# Antibody Fv variants against a Rho termination factor-like N-terminal domain-containing protein

Target sequence: MRLIKDNVERVADGEQADKLKALGFQEIGSTATETVGSEDKSPDKMSVAELKSLAKKKGIEGAGSLTKAELLAVLKDVTMDD

Starting Fv, each chain numbered sequentially: VH: EVQLVQSGPELKKPGASVKVSCKASGYTFTDNIINWVRQAPGQGLEWMGWIYTGTGETTYADDFKGRFVFSLDTSVSTAYLQISSLKAEDTAVYYCERFGLRLNWGQGTLVTVSS VL: DIQVTQSPSSLSASVGDRVTITCITSTDEPPFFNWYQQKPGKVPKLLISGAKRLQPGVPSRFSGSGSGTDFTLTISSLQPEDVATYYCLQMRDGLYTFGQGTKVEIK

The two are predicted to dock like this:
């Protein structure tokens, strides 16, 4: 299977794929639902760039103009809505 | 449910101080933003600034730098607005508002400043 | 310093009319953008967050659109209960600016 984290791709199977997933790699090229990139990080530990990317992925218009504190607040509400 | 409950109306004389409270419930208070918004009688909404409930960091609109102070007591999930040296033009309804995609306004606190 | 121009300042329309309220920002990068409704004597209520996200419990006749500098709130079929003042809010880099409001009335 093909796995990706932070623009780094690895090809692995079996136990190696499990290790990579535990390190935050996510499967691509399958029917797997793309998870929010914060699965292996709490939002508090994410950079502003990571938070903006996550907000854009969640369809939050104008998130590029938000501060970190605002992004954290908005992303909490997305999980409550979903 | 998410609720912001503000303290009751205040009648003050010029030169006095007032402290408006905004108690939050129904959500995790920390790592959120509380906005303060003023509405003078017959006027529009005016953003005063916000406080980040994770650290107590504040941002004030230019017109509210000075006599207006935001604070927190996280042990009771409460935000405060203190206004010192009250002037007649401070007469307004003061709202707290939780920033987010789903936000609630407090019910407003009327502060009346008259001699 | 940041400017938002809301128009019109007031409007009067008939029940069933399509009503559009516009806010124009002064910058190139799209802000985070909300629409609020305030009925007479009531607290403001969030209708739309992030330009397009309709809040739970808000009737589907309300919609938000726009990007860049032009943002609109549309009421597809005005109802008597929609009599209110409507405000946009621009949020950019931790600084917020309300539009001046649009008072909506029924003819």
């Amino acid at each position: 299977m093909r796995l990706i984290k932070d623009n780094v791709e690895r090809v692995a199977d079996g136990e190696q794929a499990d290790k990579l997933k535990a390190l935050g790699f996510q499967e691509i090229g399958s029917t797997a639902t793309e998870t929010v990139g914060s699965e292996d990080k709490s939002p508090d530990k994410m950079s502003v760039a990571e938070l903006k990317s996550l907000a854009k992925k969640k369809g939050i218009e104008g998130a590029g103009s938000l501060t970190k504190a605002e992004l954290l607040a908005v992303l909490k509400d997305v999980t409550m809505d979903d | 449910e998410v609720q912001l409950v503000q303290s009751g109306p205040e009648l003050k004389k010029p030169g006095a101080s007032v402290k408006v409270s905004c108690k939050a419930s129904g959500y995790t208070f920390t790592d959120n933003i509380i906005n303060w918004v003023r509405q003078a009688p017959g006027q529009g909404l005016e953003w005063m600034g916000w406080i980040y409930t994770g650290t107590g960091e504040t941002t004030y609109a230019d017109d509210f730098k000075g006599r207006f102070v935001f604070s927190l007591d996280t042990s009771v999930s409460t935000a405060y607005l203190q206004i010192s040296s009250l002037k007649a033009e401070d007469t307004a309804v003061y709202y707290c508002e939780r920033f987010g995609l789903r936000l609630n306004w407090g019910q407003g606190t009327l502060v009346t400043v008259s001699s | 310093d940041i400017q938002v121009t809301q128009s019109p300042s007031s409007l009067s329309a008939s029940v069933g009319d399509r009503v559009t309220i516009t806010c124009i920002t002064s910058t190139d990068e799209p802000p985070f953008f909300n629409w609020y409704q305030q009925k007479p004597g009531k607290v403001p209520k969030l209708l739309i967050s992030g330009a397009k996200r309709l809040q739970p419990g808000v009737p589907s006749r309300f919609s938000g659109s726009g990007s860049g500098t032009d943002f609109t709130l549309t009421i597809s079929s005005l109802q008597p209960e929609d009599v209110a003042t409507y405000y946009c809010l621009q949020m950019r880099d931790g600084l917020y600016t309300f539009g001046q409001g649009t008072k909506v009335e029924i003819k």

All structures and outcomes here reflect how a structure prediction model sees the interface, and none is a laboratory measurement.

## Light CDR3 and heavy CDR2

Light D93N is predicted to be neutral. Both residues hydrogen bond to target S65 backbone to backbone, an interaction that needs no particular side-chain charge. Neighboring light R92 loses its own hydrogen bond to S65 at no apparent cost. The starting Fv remains the working design.

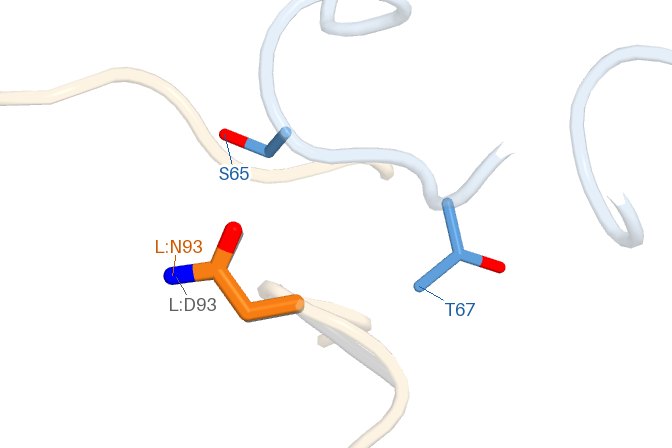
Light D93N near target S65 and T67, with the old side chain in gray, the new one in orange and target residues in blue. Each close-up shows one of several predicted models, with close polar atoms joined by dashes; the text follows the consensus of the predictions, so the two can differ.

Heavy G54K + light D93N is predicted to bind more tightly. The glycine in heavy CDR2 has no steady contact with the target, whereas lysine reaches target D44 and forms a salt bridge. The light chain behaves as in the previous variant. Since D93N alone is neutral, the new charge pair is the likely source of the gain. Both mutations enter the working design.

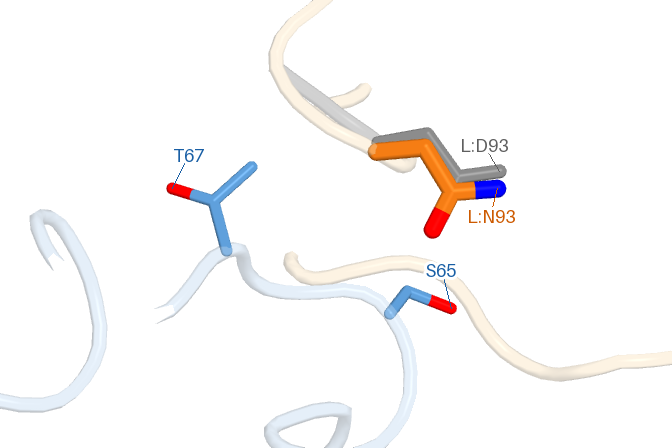
Light D93N with target S65 and T67.

## Heavy CDR3 and the CDR2 loops

For heavy L101Y, the predicted effect is negative. Leucine rests against V74, D77 and V78 on a target helix and makes a backbone hydrogen bond to D77. Tyrosine retains only the packing against D77, and heavy R102 stops packing against target D81, although light F32 picks up target V74. A branched aliphatic side chain probably fits the two valines better than a long, flat ring does. Leucine stays.

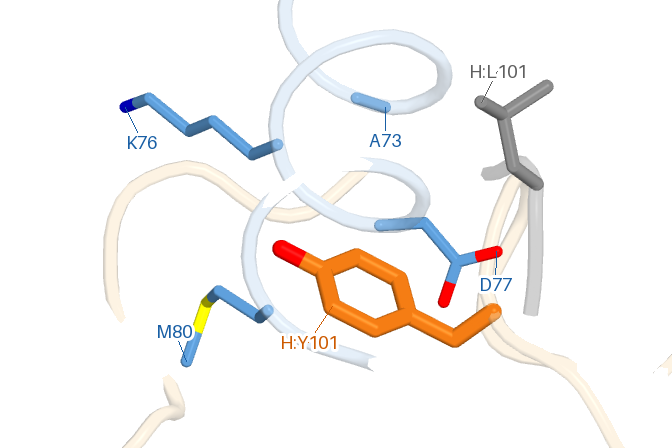
Heavy L101Y with target A73, K76, D77 and M80, the old binder overlaid on the new pose.

Heavy K54Q + light G50F is predicted to be deleterious. Uncharged glutamine gives up the salt bridge to target D44 and finds no lasting replacement. In light CDR2, where glycine only grazes target E61, phenylalanine packs against target I60. Losing the bridge would fit the earlier result at heavy 54, but the ring may carry a cost of its own. Neither mutation is kept.

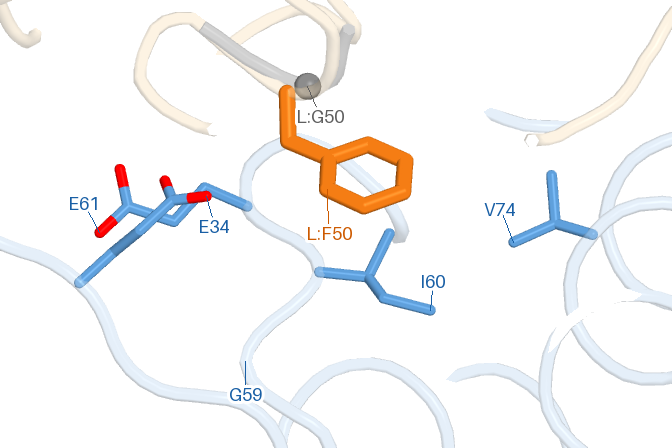
Light G50F with target residues including G59, I60 and E61, the old binder overlaid on the new pose.

Light K52N leaves predicted binding about the same. This lysine forms a salt bridge with target E61 in the starting Fv, but in the working design it only brushes that residue, as does asparagine. There seems to be little to lose here, and the working design is unchanged.

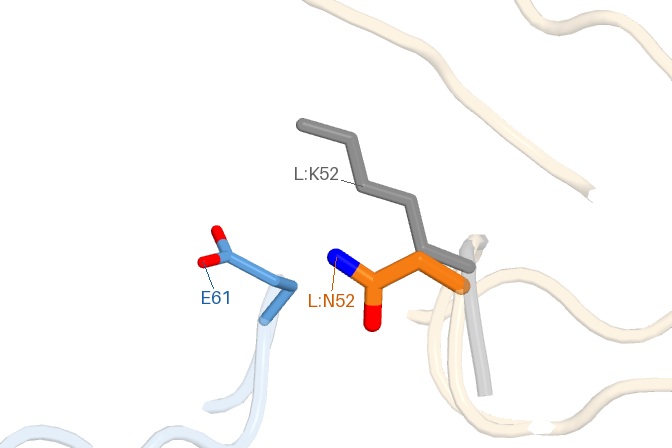
Light K52N beside target E61.

## The CDR1 and CDR3 loops of both chains

Light P31L + G94F is predicted to be strongly deleterious. In the working design, P31 sits lightly against target G62 and S65, and G94 against target T67 and E70. The variant has no reliable modelled pose, so its contacts cannot be read. Proline restricts the backbone and glycine permits unusual turns, so either replacement could distort a loop, and the added bulk could crowd the target. The pair is dropped.

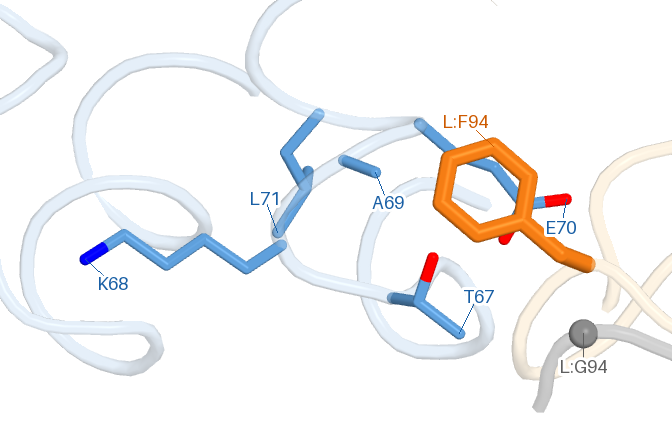
Light G94F near target T67, A69 and E70, the variant overlaid on the earlier design's pose.

The predicted effect of heavy D31E is neutral. Aspartate and glutamate both lie against target K76 and form a salt bridge with it. The flexible lysine can presumably meet a carboxylate at either length. The working design keeps D31.

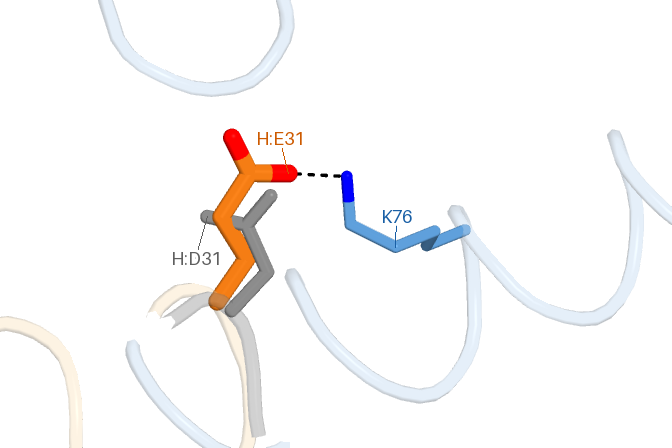
Heavy D31E beside target K76.

With heavy I33F + G100N, the Fv is predicted to bind more weakly. Phenylalanine covers the same target residues as isoleucine, A69 and E70, and asparagine makes only the marginal contact with target D77 that glycine does. The one loss is the packing of heavy R102 against target D81. Larger side chains may displace heavy CDR3 without adding anything useful, though the contacts do not show which is responsible. Both are discarded.

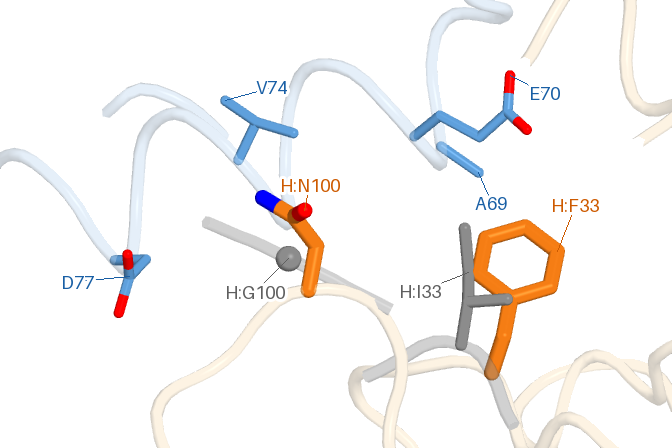
Heavy I33F + G100N with target A69, E70, V74 and D77.

Light P30R + G94Y has a negative predicted effect. Arginine preserves proline's backbone hydrogen bond to target S65, adds packing against target E61 and G62, and forms a salt bridge with E61. Tyrosine packs against target T67, which glycine hardly reaches. These richer contacts do not explain the result. A cost in loop shape from replacing the proline or the glycine is one possibility, and the working design retains both.

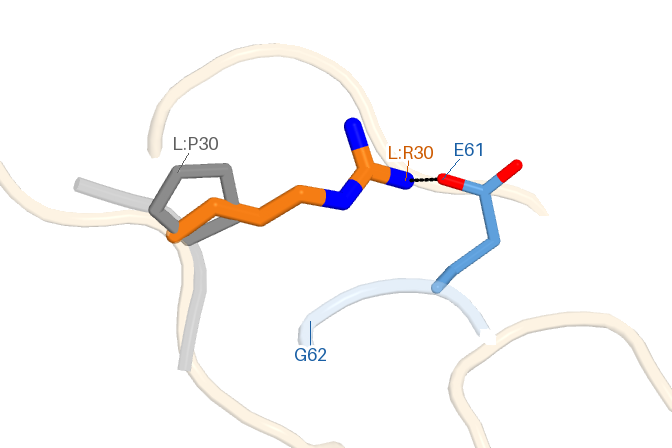
Light P30R with target E61 and G62.

Heavy Y27D + light Y96I is predicted to weaken binding. Light Y96 both packs against target E70 and hydrogen bonds to it, while isoleucine, shorter and without a hydroxyl, does neither. Light M91 gains packing against target L66 and E70, and light F32 against target V74, evidently without making up the difference. Heavy 27 has no steady target contact with either residue. The loss of Y96 is the visible suspect, but a charge at heavy 27 could also unsettle CDR1. Neither change is carried forward.

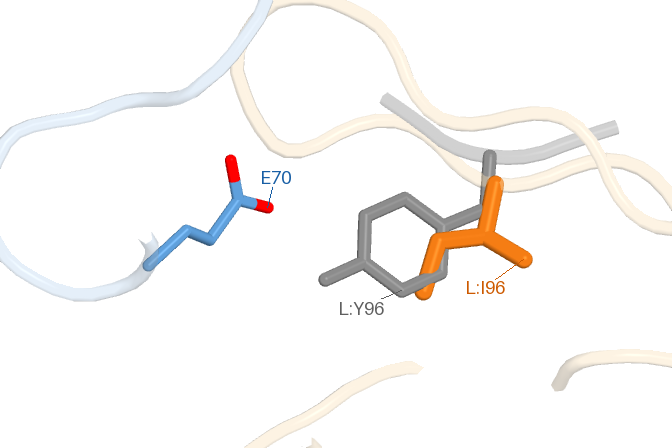
Light Y96I beside target E70.

For heavy F99Y + light P31E, the predicted effect is strongly negative. Heavy F99 normally lies across target E70, A73 and V74, but this variant yields no dependable pose. An added hydroxyl could be hard to accommodate on that partly nonpolar surface. Alternatively, glutamate at light 31 could loosen the loop or be repelled by the acidic target. Both variants that replace P31 fare very poorly, though each includes a second mutation. The working design stands.

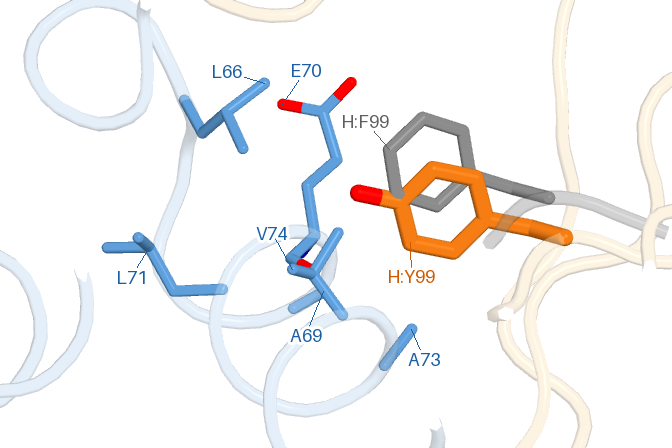
Heavy F99Y with target L66, E70, A73 and V74, the variant overlaid on the earlier design's pose.

Heavy F99I + light G94I is predicted to bind more weakly. Isoleucine at heavy 99 only skims target A73 and V74 and loses E70, suggesting that it cannot span the surface the ring covers. Light I94 gains a backbone hydrogen bond to target E70, while heavy I33 picks up target A73 and light F32 picks up V74. However, heavy L101 stops packing against target D77, and heavy D31 comes close to the like-charged target D44. The cost cannot be divided between the two mutations, and both are left out.

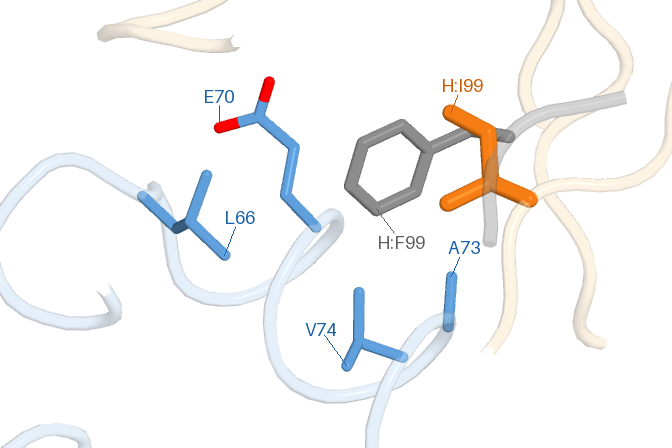
Heavy F99I with target L66, E70, A73 and V74.

## The light chain along the target loop

Light M91I is predicted to be beneficial. Methionine just touches target S65, while isoleucine makes similarly faint contacts with S65, L66 and E70. That modest change is not a full explanation. A stiffer, beta-branched side chain may fit better beside the target's leucine or help hold light CDR3 in shape. I91 joins the working design.

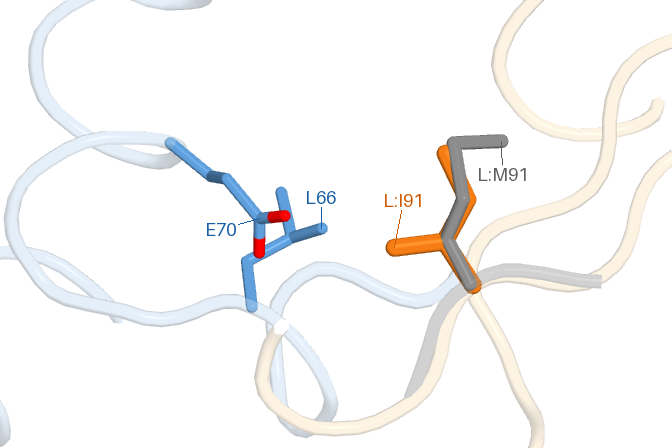
Light M91I near target L66 and E70.

Light F32I + I91H is predicted to bind far more weakly. In the working design, F32 packs against I60, G62 and L66 in the target loop, where a flat ring can lie close over the glycine. The variant cannot be placed with confidence. It shrinks that ring and puts a polar residue at light 91, so either change, or both, could spoil a nonpolar contact surface. F32 and I91 stay.

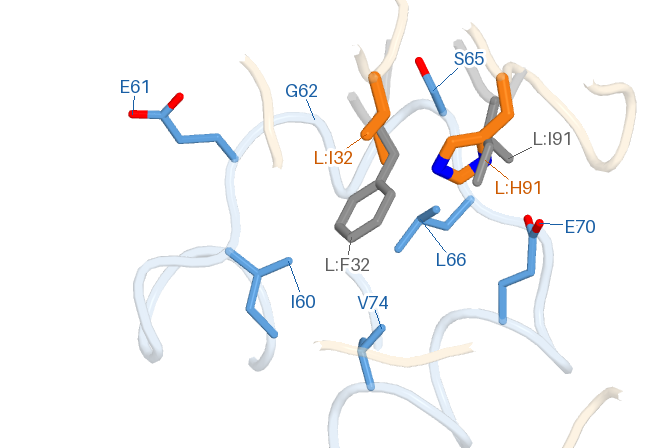
Light F32I + I91H with target residues including I60, G62, L66 and E70.

Light G50P + N93D makes little predicted difference. Proline packs against target I60 and E61, where glycine only grazes E61. Light A51 also gains E61 and light F32 gains target V74, while heavy L101 loses target V78. Restoring aspartate at light 93 leaves the backbone hydrogen bond to target S65 intact, again suggesting that its charge hardly matters. The variant is not adopted.

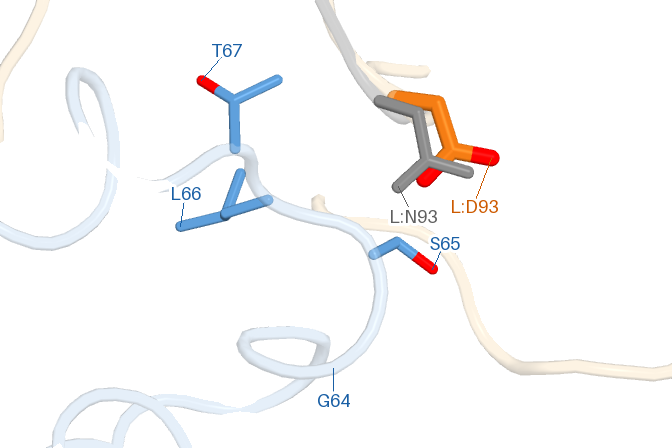
Light N93D with target G64, S65, L66 and T67.

Light R92L is predicted to be neutral. Arginine and leucine each make only glancing contact with target S65, so the positive charge appears dispensable here. A new salt bridge between light R53 and target D81 brings no net predicted benefit. R92 remains in the working design.

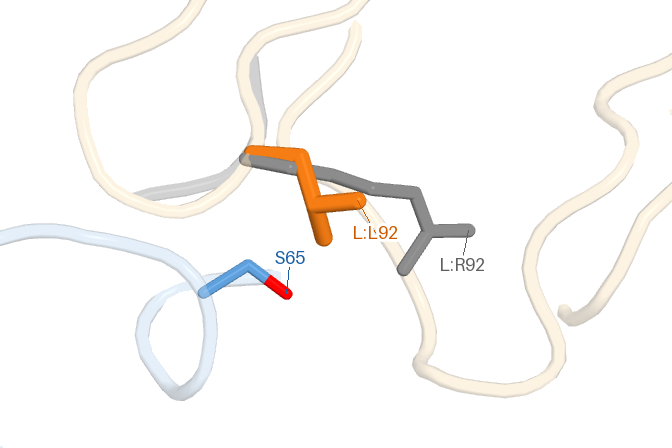
Light R92L beside target S65.

Light A51T + R92F has a positive predicted effect. Phenylalanine packs against target S65, which arginine and leucine only brush, so a broad ring may suit this stretch of loop. Threonine at light 51 makes slight contact with target E61, where alanine has no steady partner. The salt bridge from heavy D31 to target K76 also reappears. Neither mutation is tested alone, so the credit belongs to the pair, and both go into the working design.

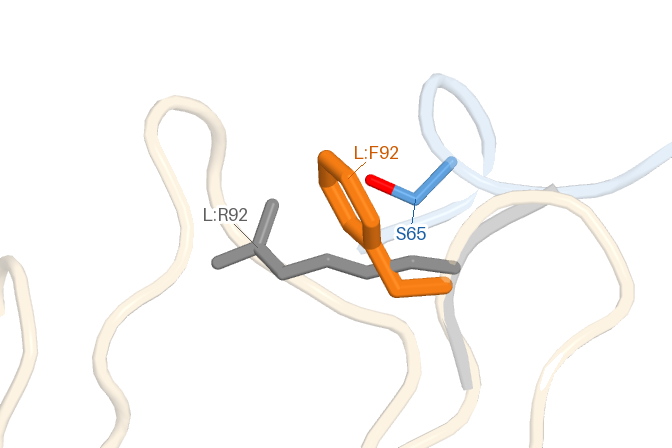
Light R92F beside target S65.

## Within heavy CDR2 and CDR3

Heavy T53P + L103T is predicted to bind more tightly. Neither position makes steady contact with the target before or after mutation. Heavy K54 regains its salt bridge to target D44, which has lapsed in the working design, while heavy I33 stops packing against target A69 and E70. The effect is probably indirect: proline may orient the adjacent lysine, or threonine may adjust the base of CDR3. Both mutations are kept.

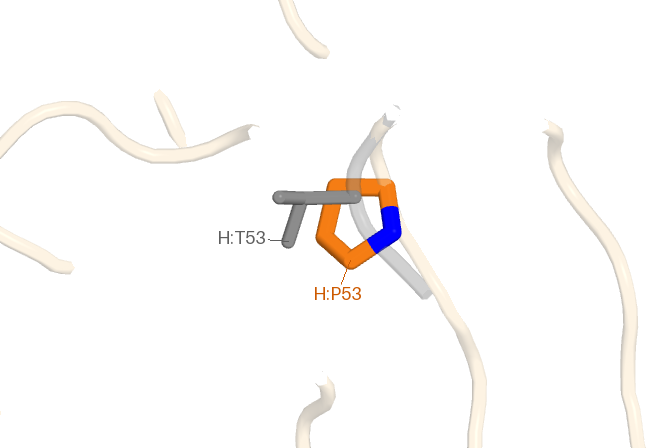
Heavy T53P, with no target residue close enough to be drawn.

## What this target wants from a binder

That last variant is the best design overall. It carries heavy T53P + G54K + L103T and light A51T + M91I + R92F + D93N, has a confidently modelled interface, and is predicted to bind far more tightly than the starting Fv.

Final Fv: VH: EVQLVQSGPELKKPGASVKVSCKASGYTFTDNIINWVRQAPGQGLEWMGWIYPKTGETTYADDFKGRFVFSLDTSVSTAYLQISSLKAEDTAVYYCERFGLRTNWGQGTLVTVSS VL: DIQVTQSPSSLSASVGDRVTITCITSTDEPPFFNWYQQKPGKVPKLLISGTKRLQPGVPSRFSGSGSGTDFTLTISSLQPEDVATYYCLQIFNGLYTFGQGTKVEIK

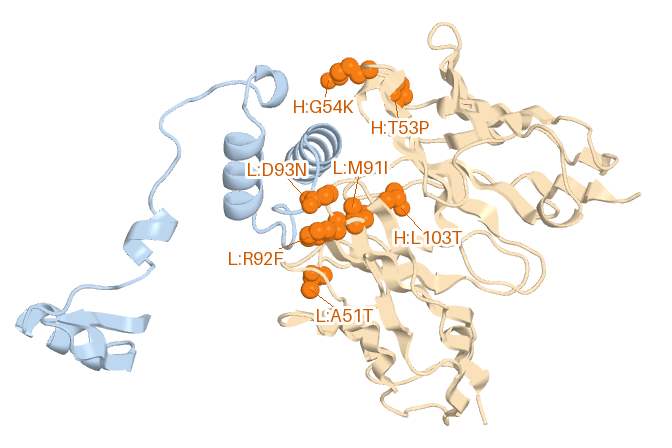
The whole final complex, with the target in pale blue, the binder in pale orange and side chains that differ from the start as orange spheres.

The predictions favor a nonpolar center against the target helix: phenylalanine at heavy 99 over E70, A73 and V74, and leucine at heavy 101 against V74 and V78. Heavy Y52 covers target A69, and light Y96 supplies a ring and a hydrogen bond for target E70. Along the target loop, they favor light F32 over I60, G62 and L66, isoleucine at light 91, and light F92 against S65 in combination with light T51. Light 30 and 93 hold target S65 through backbone hydrogen bonds, and 93 accepts aspartate or asparagine.

Around this center, the favored design pairs opposite charges: heavy K54 with target D44, an acid at heavy 31 with target K76, and heavy R102 with target D77 and D81. Light K52 also pairs with target E61, but looks replaceable.

The predictions argue against tyrosine at heavy 101. More tentatively, since these changes only appear in pairs, they discourage altering heavy F99, light F32 or light Y96, removing the charge at heavy 54, replacing light P30 or P31, and putting a bulky residue at light G94. Extra contacts alone are a poor guide, and positions that do not touch the target can still shift the predicted outcome.